# Editing an antibody against an archaeal Lrp/AsnC regulator

The binder covers a patch of helices, loops and a short stretch of strand, where charged side chains lie beside hydrophobic ones. This surface belongs to an archaeal Lrp/AsnC family transcriptional regulator, possibly just one domain of it. All structures and effects on binding here are computed, not measured.

Target: MSRMITYVTLYVAADGEKASEVTRRLKELGFETTLGNHDFAFRWKDRDVTPDVVINFVDRVQSKLKGTGVLMHFTTVS

Starting antibody Fv: VH: EVQLVESGGGLVQPGGSLRLSCAASGFALDFFEIVWVRQAPGKGLEWVAFIEPILGLIYYADTMKGRFTISRDNSKNTLYLQMNSLRAEDTAVYYCTRDSAVRDSLYVWGQGTLVTVSS VL: DIQMTQSPSSLSASVGDRVTITCSASSSIDDLYWYQQKPGKSPKPWIYRTSNLESGVPSRFSGSGSGTDFTLTISSLQPEDFATYYCQHDGSSDITFGQGTKVEIK

Predicted structure:
């Protein structure tokens, strides 16, 4: 029953991209908003996800959000 | 708006080839699982192939191996299904569909494209 | 690949009837998905992860099960529920559907 999930918490800058626009971009990348300690979640399919795969994913997310001025905290759990 | 649009279907003779396209809009194709599913007239749904997000590992249904090739062009946000050595039993509507990342159901479906294999 | 077997293949029922559709997997699976399809239309996601209704799905629908045996139940059939229902296994290397259950008006 346990799929791995990568959670993101955003820190937006006052003179960076709007939180609503960053949200839209993350949704285009497959994230959904969550309740609780995290802002967004990306659910992996039912397979073992290695640290290298997660790092590659984070690199891609960072590339897609380049220039927005956001800081992102990623947490991957199973 | 999140959308998938299939194209490339048509009438083809047995033994022929056809390439189907699935154009995605409103989301980044390589961040989702994308699946080709077919449905023969009056029959049920049958998966053909899928490609995983990110690393792009590819899986085929046992019955499709060797004849069909799935591929993805991220610069065009488009998925392809190359179908070779077509047979009458490959006649079907071909759908592409995308998962719901949080809920993981096949949430977004295209309208389908009809492939007819006959003499 | 895991094989998914639905029962029955078709059924005739009246408005107001309680309808149960079963889906059996050839080996134990974690989660099951259900889709509704009407003639000439693409399938619609209906129930995800065994028991969760997709947005807009009426509360008369429910899903349950575990291991190899799963059900979709309609507590009081309505005219708009006449459709074909498919169960689906979503695996790490395979995605398989049941053969479908056609629900028809009696």

Residues are numbered sequentially along each chain, not by an antibody scheme. Binder residues carry VH or VL. Each mutant is compared with the reference, the best design so far.

## VH F31→W

Q: VH F31, in CDR-H1, nestles against target L29, F57, R60, V61 and K64. What does a larger ring do?

A: It is predicted to impair binding. The mutant has no reliable placement, but tryptophan may be too bulky here.

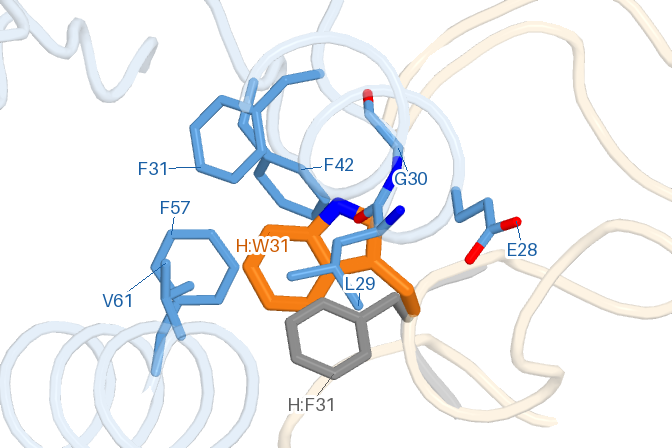
VH F31→W laid onto the reference's pose near target L29, F57 and V61, with the old side chain gray, the new one orange and target residues blue. Only one of the repeated predictions is pictured each time, with dashes for its possible hydrogen bonds; some don't hold up in repeat predictions, and the text doesn't count them.

## VH F31→G

Q: What if the same ring is removed altogether?

A: Computed binding goes down. The pose is uncertain, though glycine presumably leaves the hydrophobic patch uncovered.

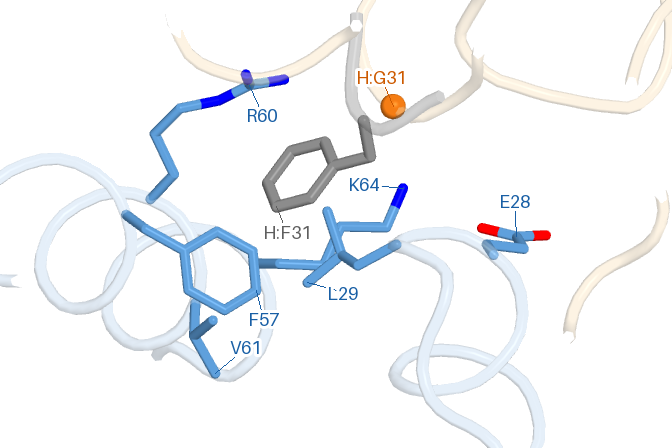
VH F31→G with target L29, F57 and V61.

## VH F32→R

Q: VH F32 rests on target L29 and G30. How does arginine fare there?

A: The modelled interaction gets weaker, with no dependable pose. A charged side chain probably suits this nonpolar contact poorly.

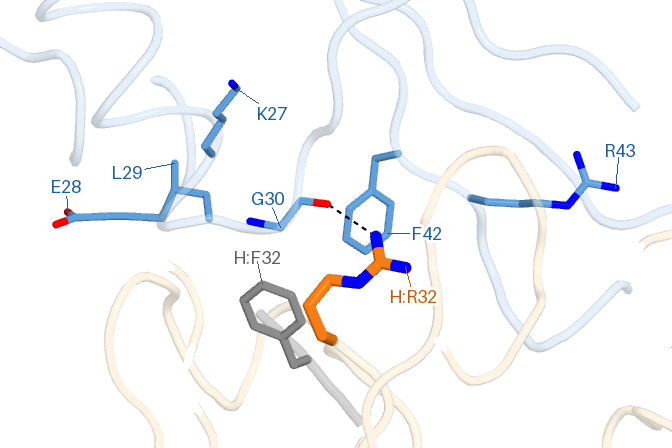
VH F32→R with target L29 and G30.

## VH Y59→S

Q: VH Y59, in CDR-H2, has no consistent target contact. Does shrinking it matter?

A: Predicted binding barely moves. The placement is doubtful, but there seems to be little contact to lose.

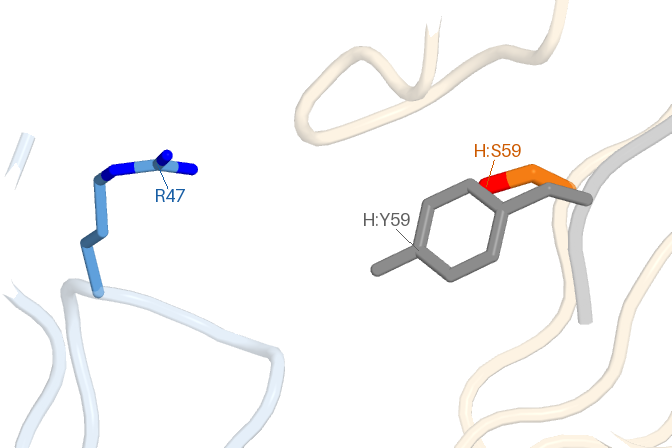
VH Y59→S with target R47.

## VH D30→T

Q: VH D30, in CDR-H1, forms a salt bridge with target R60. What happens with threonine?

A: The mutant is less likely to bind, by the model. Its pose is unresolved, but losing the charge pair is a plausible cause.

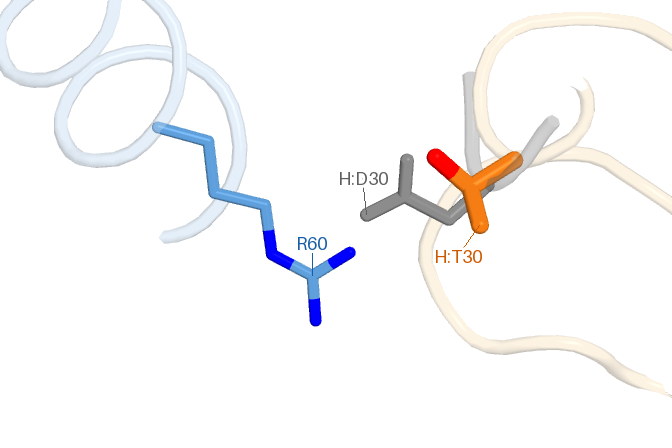
VH D30→T with target R60.

## VH E52→N

Q: VH E52, in CDR-H2, makes no lasting target contact. What does a neutral amide bring?

A: Computed binding stays about level. Asparagine hydrogen-bonds to target D46, while a backbone hydrogen bond to target R60 passes from VH I54 to VH D30. These changes apparently add little overall.

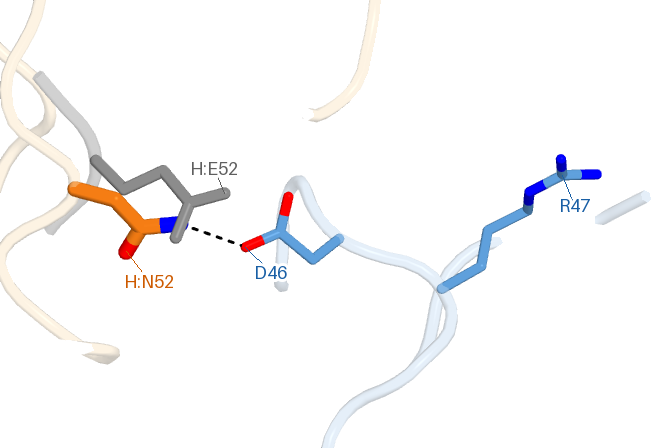
VH E52→N with target D46 and R47.

## VL D90→Y

Q: VL D90, in CDR-L3, forms salt bridges with target R3 and K45. What follows from a swap to tyrosine?

A: The prediction is essentially unchanged. With no trustworthy pose, it is unclear why giving up the charge costs so little.

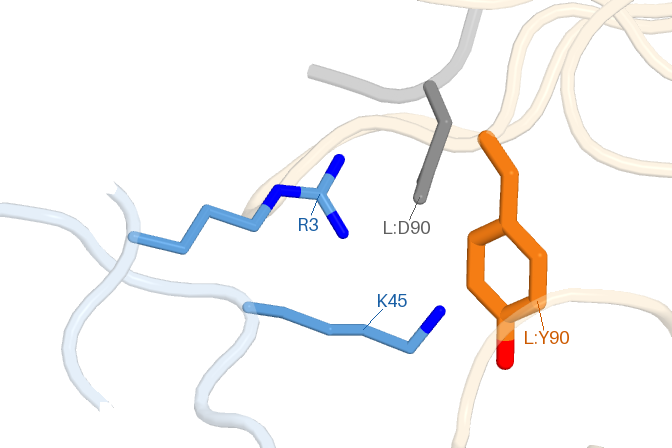
VL D90→Y with target R3 and K45.

## VL S92→E

Q: VL S92, in CDR-L3, only grazes target D46. How does an acid do here?

A: The modelled interaction is about as strong as before. The pose is uncertain, and this peripheral position may simply matter little.

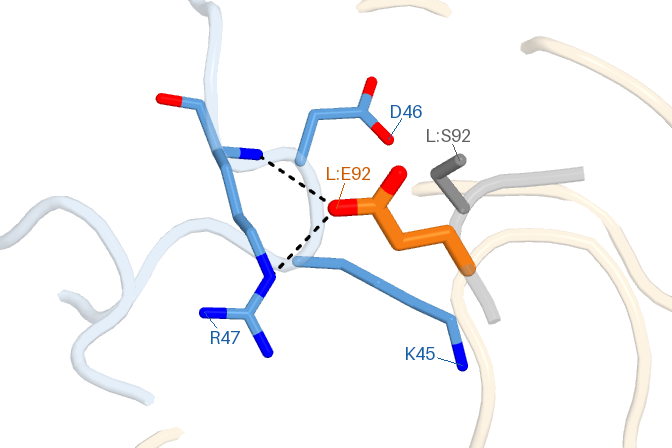
VL S92→E with target K45, D46 and R47.

## VH V102→E

Q: VH V102, in CDR-H3, lies against target E32. What comes of making it glutamate?

A: The edit is predicted to improve binding greatly, and this mutant becomes the reference. The new side chain still lies against target E32, a like charge, so the contacts do not explain the gain.

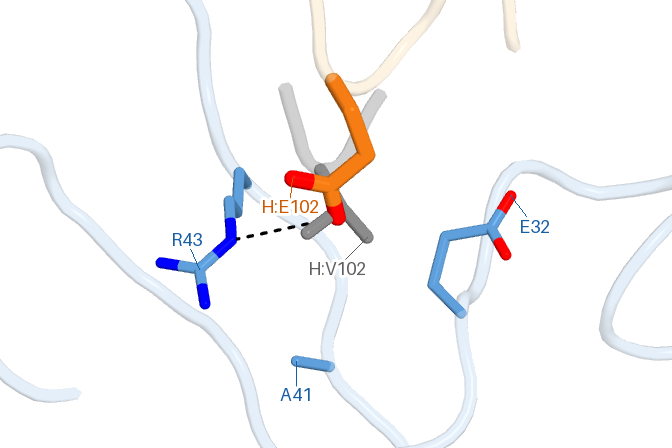
VH V102→E with target E32, A41 and R43.

## VH E52→T

Q: With VH E102 in place, VH E52 still has no regular partner. What does threonine do?

A: Computed binding holds roughly steady, so the edit is not kept. Threonine just brushes target R47. VH F50 now meets target R47, VH Y59 hydrogen-bonds to target D48 and VH D99 leans on target K45, all without a clear predicted benefit.

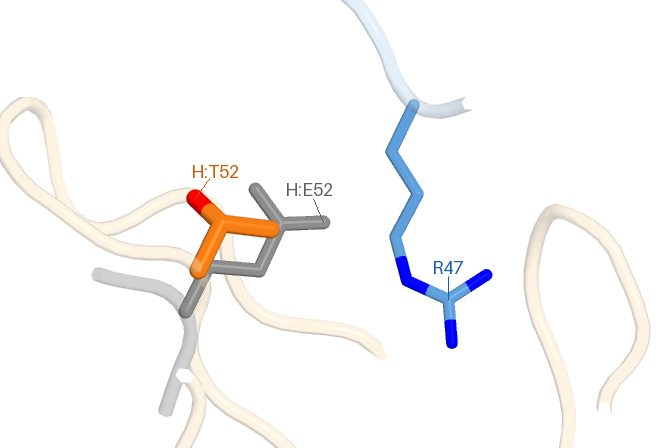
VH E52→T with target R47.

## VH L55→D

Q: VH L55, in CDR-H2, sits against target V53 and N56. How does a short acid compare?

A: It is predicted to stabilize the complex and joins the reference. Aspartate keeps the contact with target V53 and hydrogen-bonds to target N56, probably satisfying an amide that leucine can only touch.

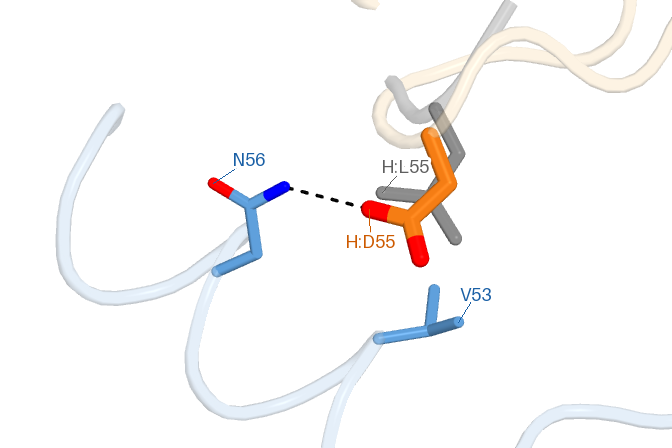
VH L55→D with target V53 and N56.

## VH D55→P

Q: VH D55 now touches target V53 and bonds to target N56. What happens with proline?

A: Computed binding goes down sharply. Proline still touches target V53, and VH A101 gains contact with target G30, but the bond to target N56 disappears. VH I54 also loses its contact with target W44 and its backbone bond to target R60, suggesting that the rigid ring disturbs the loop.

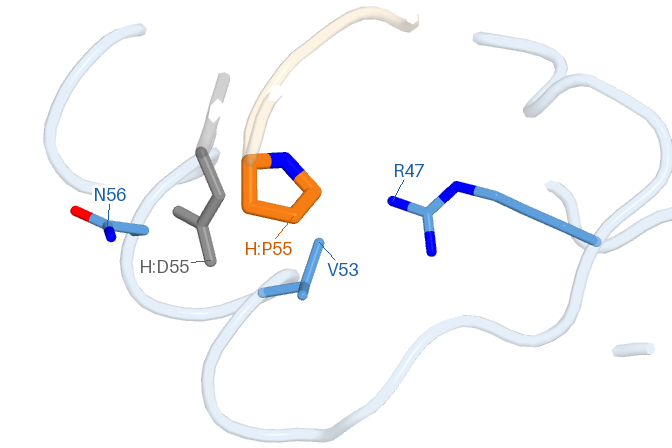
VH D55→P with target V53 and N56.

## VH E33→P

Q: VH E33, in CDR-H1, lies along target K45 and forms a salt bridge with it. What does proline do here?

A: It is predicted to destabilize the complex. Contact with target K45 survives, but the salt bridge does not. VL R49 also moves away from the like charge of target R3, evidently without making up the loss.

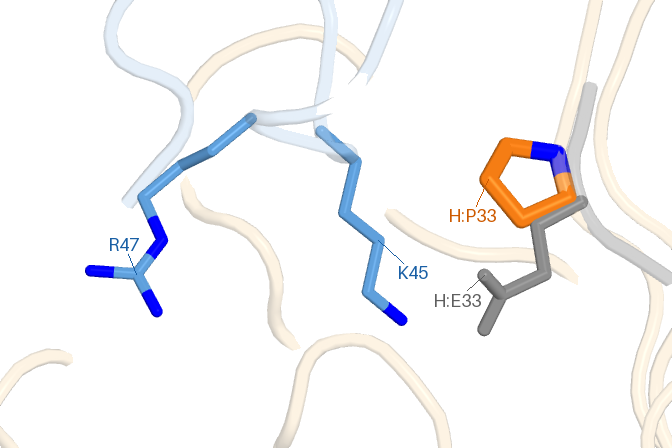
VH E33→P with target K45 and R47.

## VL I29→V

Q: VL I29, in CDR-L1, has no persistent target contact. Does trimming it to valine register?

A: Predicted binding is much the same. Valine makes no regular contact either, which likely explains the indifference.

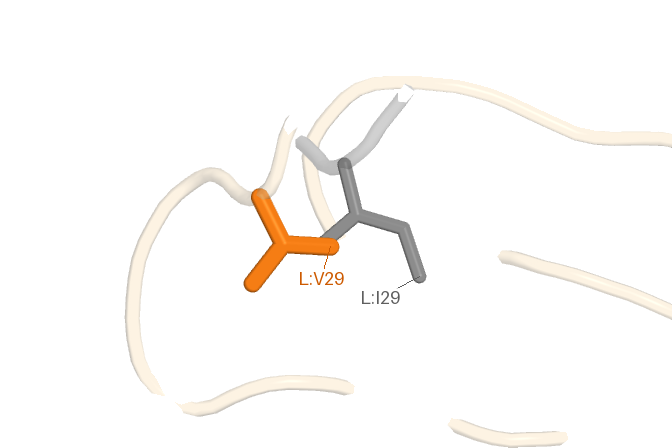
VL I29→V, with no target residue close enough to draw.

## VH E33→L

Q: VH E33 still pairs with target K45. How does leucine, similar in size but uncharged, perform?

A: The modelled interaction gets weaker. Like proline, leucine touches target K45 without a salt bridge, so the charge appears to be what counts.

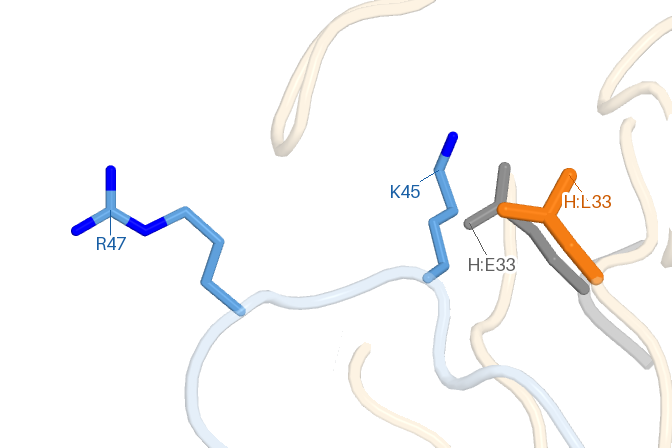
VH E33→L with target K45 and R47.

## VH F31→L

Q: VH F31 remains against target L29, F57, R60, V61 and K64. What if it becomes leucine, hydrophobic but not aromatic?

A: The mutant is far less likely to bind, by the model, and has no reliable pose. Taken with tryptophan and glycine, this suggests that the site needs phenylalanine's particular size and flat shape.

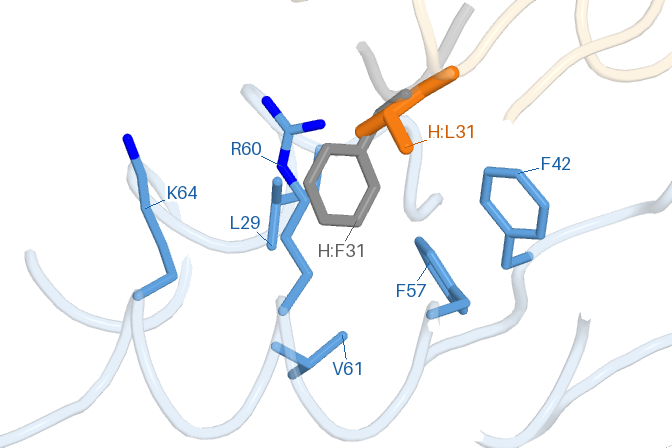
VH F31→L with target L29, F57 and V61.

## VH E52→T with VH D55 present

Q: VH E52 still lacks a stable contact, but the reference now carries VH D55 as well as VH E102. What does threonine do in this setting?

A: Computed binding goes up greatly, and the edit is kept. VH T52 and VH P53 settle against target D48, and VH F27 gains contact with target E28. VH E33 keeps its salt bridge to target K45, though it no longer lies along that side chain and comes near the like charge of target D48.

Only VH L55→D separates this mutant from the earlier threonine mutant. Perhaps VH D55 positions the loop near target D48, where a small neutral residue fits better than an acid.

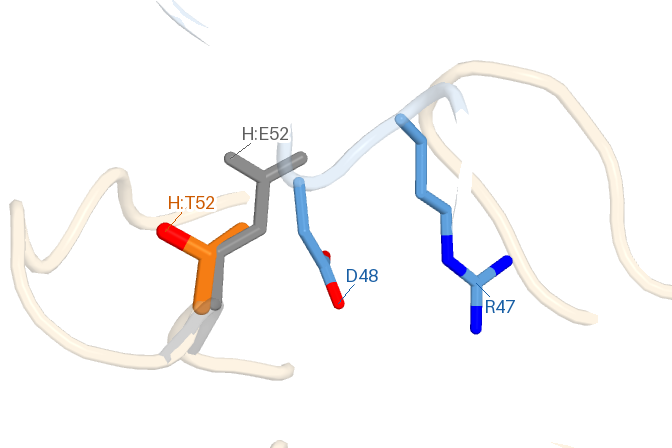
VH E52→T with target R47 and D48.

## The resulting design

The best design combines VH V102→E, VH L55→D and VH E52→T. It is predicted to bind far better than the start, with a confidently modelled interface.

Final sequence: VH: EVQLVESGGGLVQPGGSLRLSCAASGFALDFFEIVWVRQAPGKGLEWVAFITPIDGLIYYADTMKGRFTISRDNSKNTLYLQMNSLRAEDTAVYYCTRDSAERDSLYVWGQGTLVTVSS VL: DIQMTQSPSSLSASVGDRVTITCSASSSIDDLYWYQQKPGKSPKPWIYRTSNLESGVPSRFSGSGSGTDFTLTISSLQPEDFATYYCQHDGSSDITFGQGTKVEIK

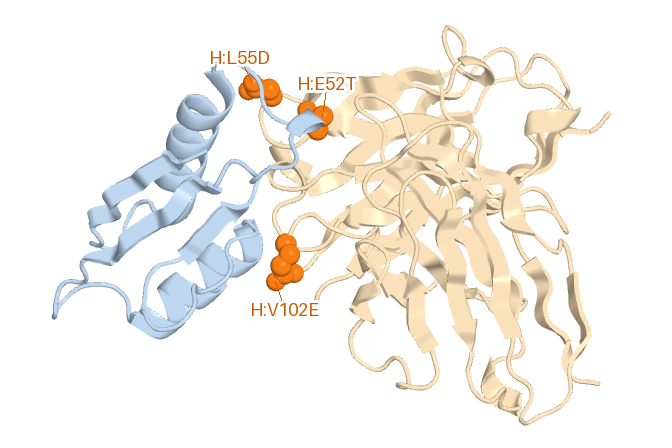
The whole final complex, with the target pale blue, the binder pale orange and side chains that differ from the start as orange spheres.

## What this target wants

The predictions favor an aromatic core flanked by acids. Phenylalanine at VH 31 covers the patch around target L29, F57 and V61, and VH F32 extends that cover to target G30. VH D30 pairs with target R60, and VH E33 with target K45 and, in the final model, R47.

In CDR-H2, they favor aspartate at VH 55, hydrogen-bonding to target N56 and finally T50 too, together with threonine at VH 52 against target D48. In CDR-H3 they favor glutamate at VH 102. Its final contacts, a backbone bond to target R3 and a like charge near target E32, leave that preference largely unexplained.

The predictions argue against resizing VH F31, putting arginine at VH 32, neutralizing VH D30 or VH E33, and placing proline at VH 55. The edits tried at VH 59, VL 29, VL 90 and VL 92 make little computed difference, though an edit that looks neutral can be worth retesting once a neighbor changes.